Student: One glutamate stands out among the hydrophobic side chains of the last helix of this target, a nucleoside phosphorylase domain-containing protein. How does the 80-residue minibinder meet it?

Target: MNIDYPLGMAAYEILAHISANVGAMKGVYILGKAATLNGRVGDVMIPNVVHDEHSRNTYLFTNCFCAGDVAPYLGFGTVLDNQKAVTVRGTFLQNKQFMHLFYKEGYTDIEMEAGPYLSAMYENISPKRYPVNEIVKVYAEQPYDIGVLHYASDTPYSKRQSLLSKSLLYFGMDSSYATAVAILRRIFSLELGVTN

Starting binder: HDDDFDFDLFSFFDDDDFFLFFFGNHGDHHLYFFVYRKGDNLVFVLFSRHGDDSRMYVIFAHDLDLDDFYDALRRFLRRR

Co-folded model of the target and the binder:
Amino acid sequence: MNIDYPLGMAAYEILAHISANVGAMKGVYILGKAATLNGRVGDVMIPNVVHDEHSRNTYLFTNCFCAGDVAPYLGFGTVLDNQKAVTVRGTFLQNKQFMHLFYKEGYTDIEMEAGPYLSAMYENISPKRYPVNEIVKVYAEQPYDIGVLHYASDTPYSKRQSLLSKSLLYFGMDSSYATAVAILRRIFSLELGVTN
Amino acid sequence: HDDDFDFDLFSFFDDDDFFLFFFGNHGDHHLYFFVYRKGDNLVFVLFSRHGDDSRMYVIFAHDLDLDDFYDALRRFLRRR
């Protein structure tokens, strides 16, 4: 069963190809834009729960990053760890009632890629097809790093969006840099620690 | 090993959405770094080989400027 959206299909194909041909996967990391329901533009969100609207799965996982891994590189904004993310269909951000319902359920991090990536990682780790409409405890078996960093580029729910939009123009690229640096530091820390 | 972190990489393949970076060595680790691009998505694969050990790290990036990532990587590697 394939999920019909372009971003997730690339992840399935690449992980399947790579895992079939390479010995030891040590980490899979995701970074990208997200909308925040409770933060500001320029914030970084570190989720450990992802609900995927397509599969209706809720993925519970250990994110290898915490706020201390990112905050030193972030010039403006704050780092929000332990966030709940939802991977949405394309029309989600056009419906304020849906955003309100998810916010009431504790979701604060809205994006379009994490669900498919976690489904691909699930199949990479397990010989089984990912389930549907389930709570999936990925944290029970993580043989390699899983890292997800989202940088907030939009505040579609907040009435203060205009003030946050001014901050966006000034600090948007700062948070994307901070997340990239955090990932690179993690990778090279793992490599140098092993070589010594 | 004097060229271990030569980040001015080369491409082995001339494909529309595929690039290969060769990264060289750090000590006795052989590091390979390549990028696949499709639309606004970038997939970075870092492959490390040290003796009989091989390791792989995959980065999925959405809407990340490749030049910004390249600059961050160069700064990180040369300041260590």

Tutor: That is target Glu191, which forms a salt bridge with binder Arg55. The binder's fourth strand pairs with the target strand around Tyr29, while its second helix rests against target Tyr177, Leu184 and Phe188. All structures and binding outcomes here are computed, with no experiment behind them.

Student: With R55L+F60W+D63T+F69L, is binding tightened or loosened?

Tutor: Greatly loosened, the prediction says, and the binder sits differently. Position 55 loses its salt bridge to target Glu191, and loop position 63 its bridge to Lys33. Binder Phe60 lies against target Ala11, Val28 and Tyr117, but Trp60 ends up by Glu191, while Leu69 leaves the target helix. No single mutation can be blamed, and the start remains the incumbent.

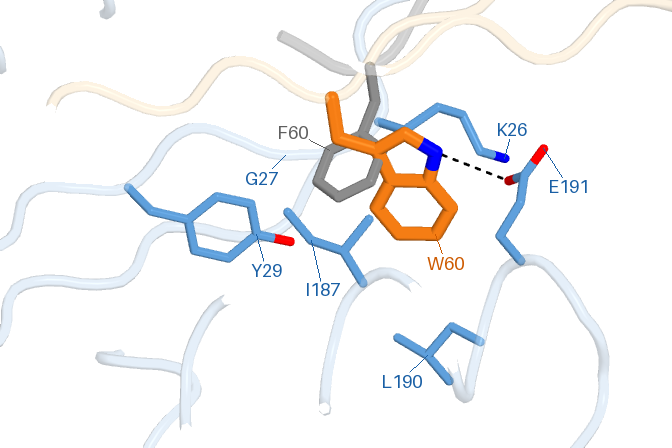
F60W, with the old binder laid onto the new pose, shows the old side chain in gray, the new in orange, and target residues including Lys26 and Glu191 in blue. In every panel, a dashed line is a polar contact in that particular model; some don't hold up in repeat predictions, and the text doesn't count them.

Student: Up, down or flat: how does M56V+Y57R affect binding?

Tutor: Up, as modelled. On the fourth strand, Val56 keeps methionine's backbone hydrogen bonds and its contact with target Ile18 and Val22. Binder Tyr57 hydrogen-bonds to target Glu191, whereas Arg57 forms salt bridges with Glu191 and Asp145 and hydrogen-bonds to Tyr29. A long, positive side chain probably suits this acidic spot, though the mutations arrive together. Both enter the incumbent.

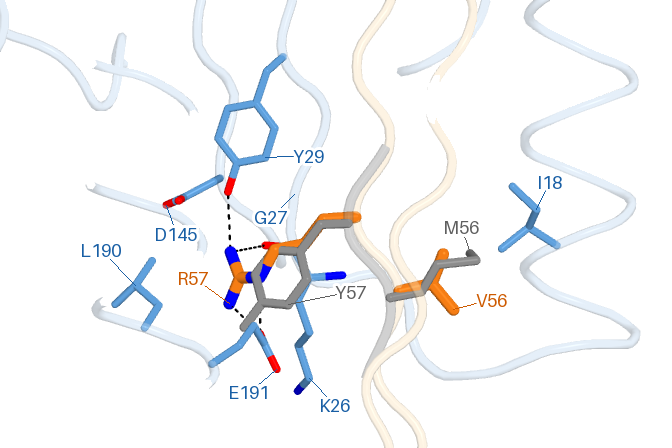
Y57R and M56V are shown with target Ile18, Tyr29, Asp145 and Glu191.

Student: How would N41K+R57K+A61T+L77K change engagement with the target?

Tutor: It weakens predicted engagement. Lys57 keeps the bridge to target Glu191 but loses Asp145 and the hydrogen bond to Tyr29, suggesting that charge alone cannot replace arginine's forked tip. Helix position 77 also lets go of target Phe188, and beside Thr61, binder His62 loses its backbone bond to target Leu31.

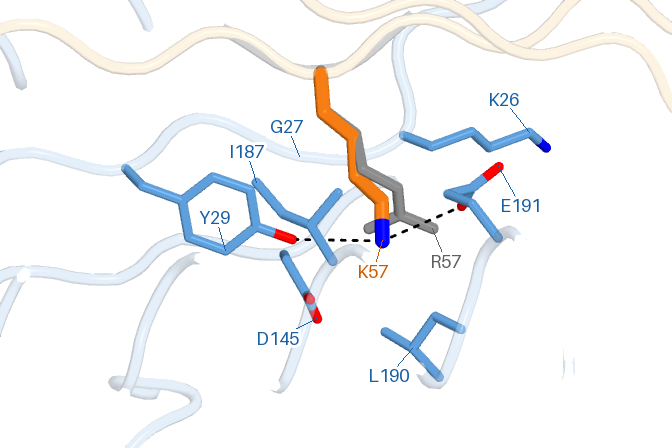
R57K is shown with target Tyr29, Asp145 and Glu191.

Student: Does F5L+R57V tighten or loosen binding?

Tutor: It is predicted to loosen it sharply, leaving no reliable placement for the binder. In the incumbent, loop residue Phe5 touches target Leu192. Valine at 57 is short and uncharged, so forfeiting arginine's salt bridges is a plausible cause, but an unproven one.

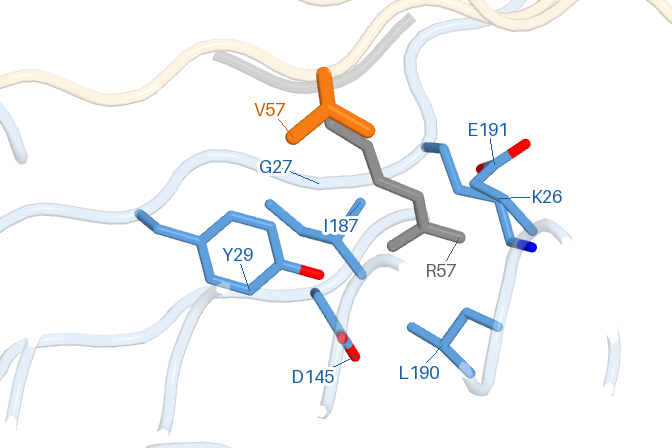
R57V appears with target Lys26, Asp145 and Glu191.

Student: Is binding up, down or flat with R57Y+F60Y?

Tutor: Down, by the computation. Tyr57 again offers target Glu191 a hydrogen bond in place of a salt bridge, and misses Asp145. Tyr60 keeps the strand pairing but trades target Leu15 for Ile30. With binder Val56 still present, this step supports arginine's value, although Tyr60 may share the blame.

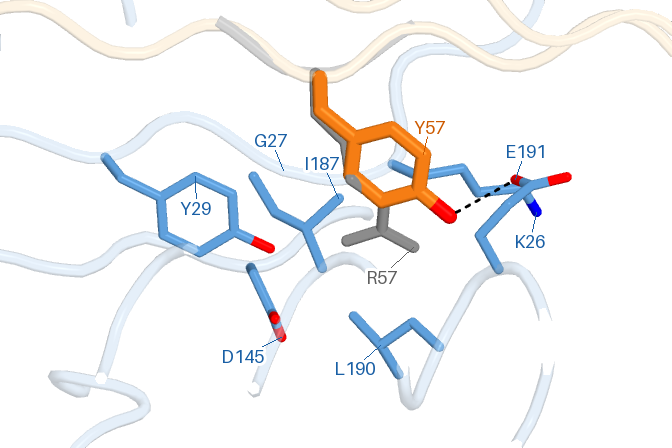
R57Y appears with target Tyr29, Asp145 and Glu191.

Student: What would H26M+V56W+H62F+F76Y do to engagement?

Tutor: Weaken it severely in the model, with no dependable pose to inspect. Tryptophan may crowd the space by target Ile18 and Val22, and phenylalanine cannot make binder His62's hydrogen bond to target Glu113. The other mutations alter residues touching the target's C-terminal region, so the cause stays open.

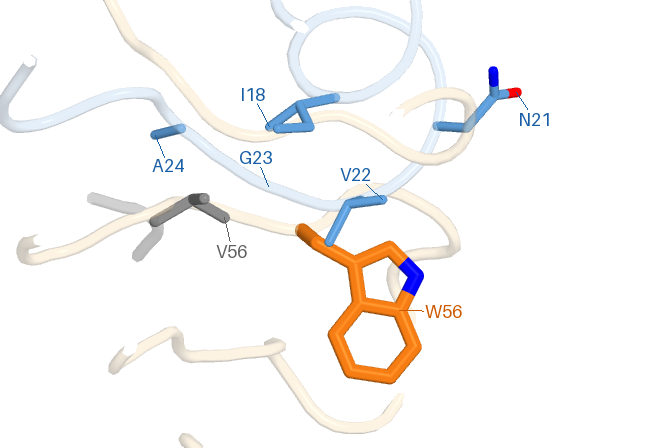
V56W, with the variant laid onto the incumbent's pose, is shown by target Ile18, Asn21 and Val22.

Student: With F47W+S54R+R55I+A61I, is binding tighter or looser?

Tutor: Much looser, as predicted. Ile55 gives up the salt bridge to target Glu191, and Trp47, on the third strand, loses target Val22. Arg54 retains the backbone bond to target Ala24, and Ile61 still meets target Leu31. The lost bridge may matter, but this step cannot isolate it.

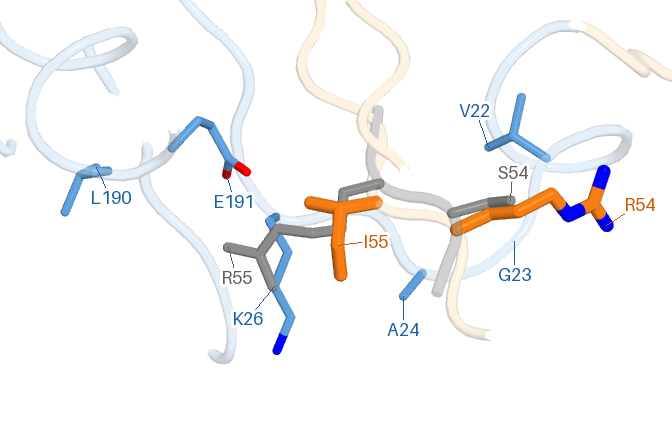
R55I and S54R are drawn with target Ala24, Lys26 and Glu191.

Student: Up, down or flat for H26R+V58I+F60Y+D63G?

Tutor: Predicted binding is about flat, so the incumbent stays. Ile58 adds contact with target Ile18, and Arg26, on the first strand, hydrogen-bonds to the target backbone at Leu192 and Gly193. Meanwhile Gly63 drops the bridge to target Lys33, and Tyr60 loses target Ala11 and Leu15. Gains and losses may cancel.

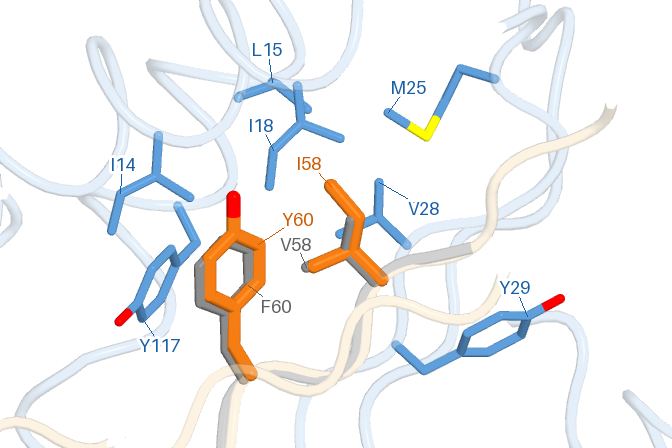
F60Y and V58I are drawn with target Ile18, Met25, Val28 and Tyr117.

Student: How would R75E+R79K change engagement?

Tutor: It leaves modelled engagement essentially unchanged, and neither mutation is kept. Helix position 75 loses its hydrogen bond to target Tyr177, and loop position 79 no longer reaches target Asn196. These contacts seem dispensable.

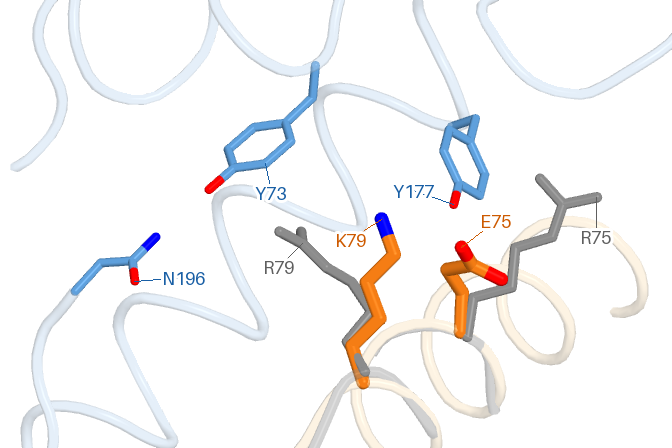
R79K and R75E are shown with target Tyr73, Tyr177 and Asn196.

Student: Is binding tightened or loosened by V58S+D63V?

Tutor: Loosened drastically, according to the prediction, and no trustworthy pose emerges. Binder Val58 normally rests on target Met25 in the middle of the paired strand. Small, polar serine could undermine both the packing and the strand, while Val63 cannot form a salt bridge with target Lys33.

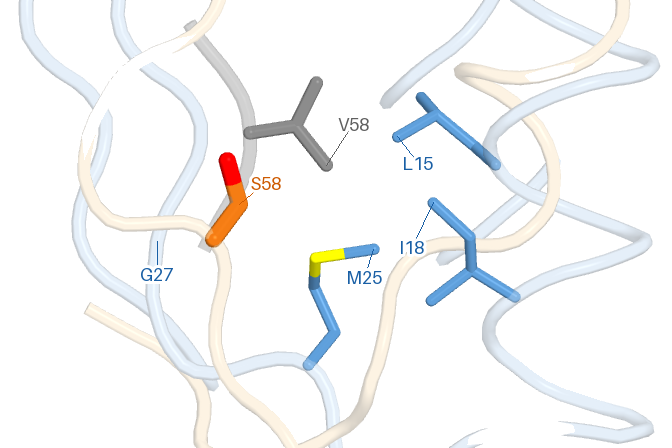
V58S, with the variant laid onto the incumbent's pose, is shown by target Leu15, Ile18 and Met25.

Student: Does F60K+L64V+A72V+F76W send binding up or down, or leave it flat?

Tutor: Down, in the model. Lys60 gains a salt bridge to target Glu113 but abandons Ala11, Leu15 and Val28, probably a poor exchange for an aromatic ring in a hydrophobic patch. Trp76 also loses target Leu184, while Val64 keeps target Leu31 and Val72 adds target Val181.

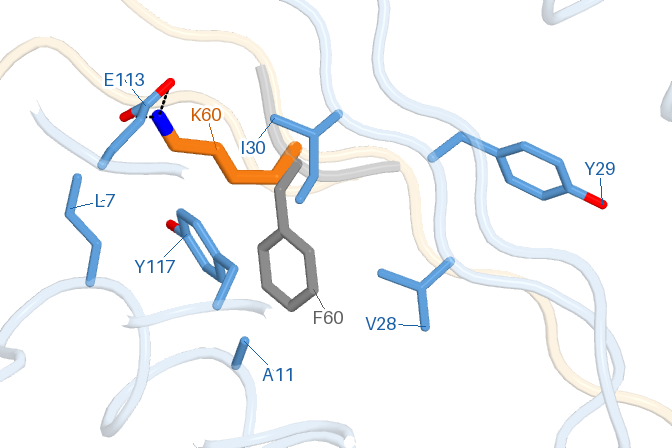
F60K appears with target Ala11, Val28, Glu113 and Tyr117.

Student: How would A61I alone change engagement?

Tutor: It is expected to weaken it. On the pairing strand, binder Ala61 sits against target Leu31, which the larger isoleucine only grazes. Binder Val45 and Phe47 also lose target Ile18 and Val22, respectively. The branched side chain may shift how the sheet settles.

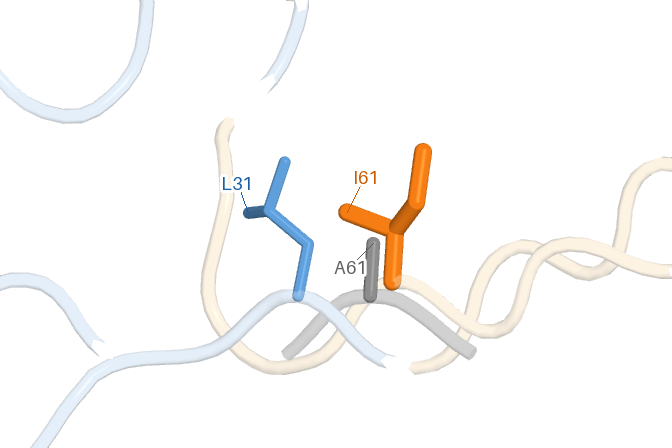
A61I is shown with target Leu31.

Student: With L73A, is binding tightened or loosened?

Tutor: Tightened, by the look of the prediction, and this becomes the incumbent. In the binder's second helix, Leu73 touches target Leu184, whereas Ala73 meets target Phe188. Binder Leu64 gains target Ala180, though some contacts elsewhere lapse. A smaller side chain may let the helices fit together more comfortably.

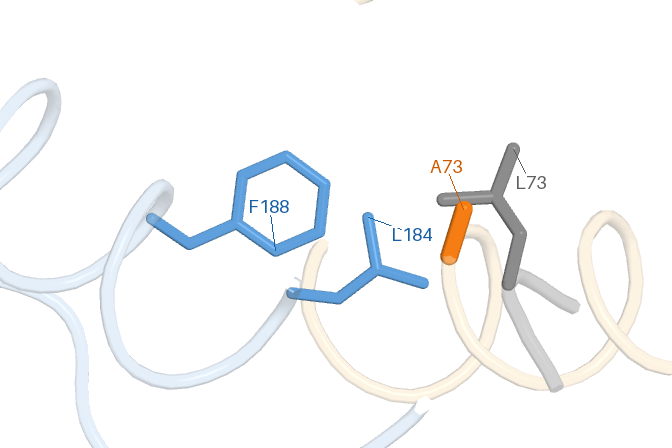
L73A is shown with target Leu184 and Phe188.

Student: Up, down or flat with I59T+R79Q?

Tutor: Roughly flat, as computed, so the incumbent holds. Thr59 keeps target Tyr29 and Ile183 but loses Ile187. Threonine branches like isoleucine and suits strands, which may explain the tolerance. Binder position 79 hardly engages the target either way.

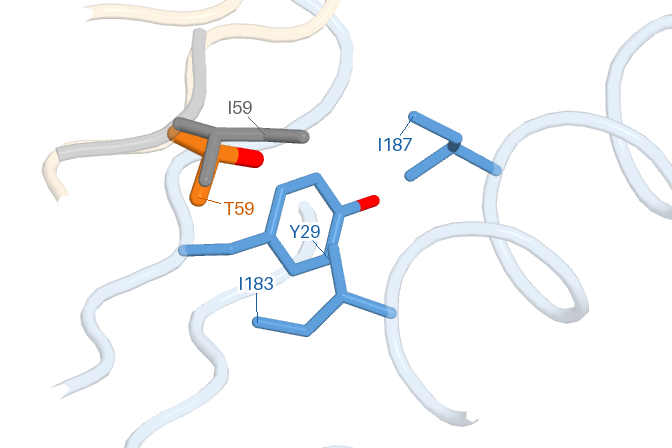
I59T appears with target Tyr29, Ile183 and Ile187.

Student: How would D40E+N41Q+V58I+D68M change engagement?

Tutor: It strengthens predicted engagement, and all are kept. Ile58 reaches target Ile18 as well as Met25, and helix residue Met68 covers target Ala180 as well as Tyr177. Binder position 40 makes no lasting contact, and Gln41 only brushes target Leu7. Added hydrophobic packing is the likely reason, but V58I also appears in an earlier flat step, so it cannot take sole credit.

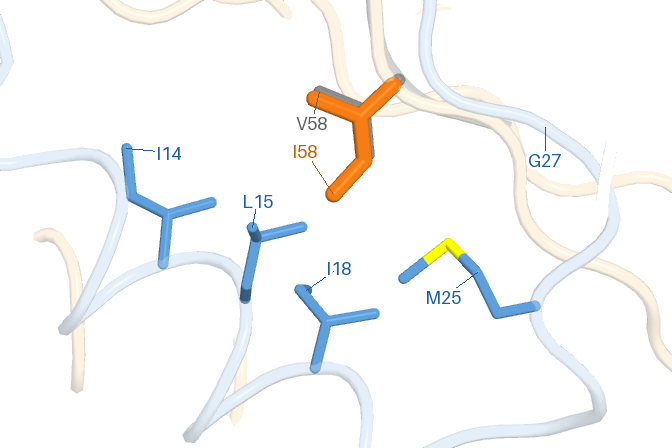
V58I is drawn with target Ile14, Ile18 and Met25.

Student: Which design comes out best overall?

Tutor: The one carrying D40E+N41Q+M56V+Y57R+V58I+D68M+L73A. It is predicted to bind far better than the start, with a confidently modelled interface.

Final binder: HDDDFDFDLFSFFDDDDFFLFFFGNHGDHHLYFFVYRKGEQLVFVLFSRHGDDSRVRIIFAHDLDLDMFYDAARRFLRRR

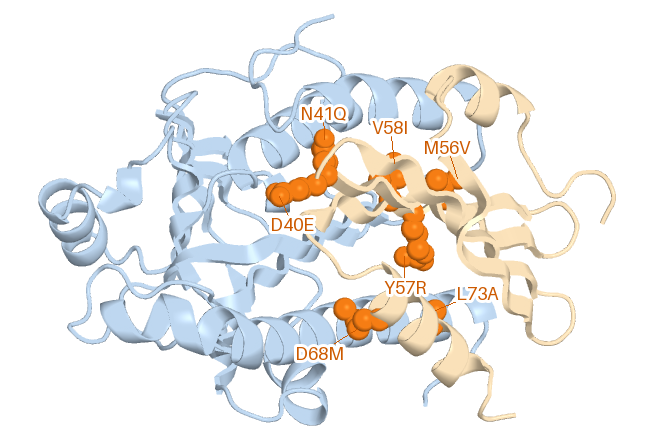
The final complex shows the target in pale blue and the binder in pale orange, with side chains that differ from the start as orange spheres.

Student: So what does this target want from a binder?

Tutor: The predictions favor a strand, binder positions 54 to 62, whose backbone pairs with the target from Ala24 to Leu31. They favor arginine at 57, spanning target Asp145 and Glu191, with binder Arg55 also meeting Glu191. The strand's other face suits hydrophobic residues: valine at 56 by target Val22, isoleucine or valine at 58 by Met25, and an aromatic ring at 60 by Val28 and Tyr117. On the binder's helix, Met68, Phe69, a small Ala73 and Phe76 cover the target from Tyr177 to Phe188.

The clearest thing to avoid is isoleucine in place of binder Ala61. Less certainly, since they come in combinations, the predictions disfavor replacing binder Arg55 or Arg57, tryptophan at 56 or 60, serine at 58 and lysine at 60. Binder positions 59, 75 and 79 appear to tolerate the changes tried.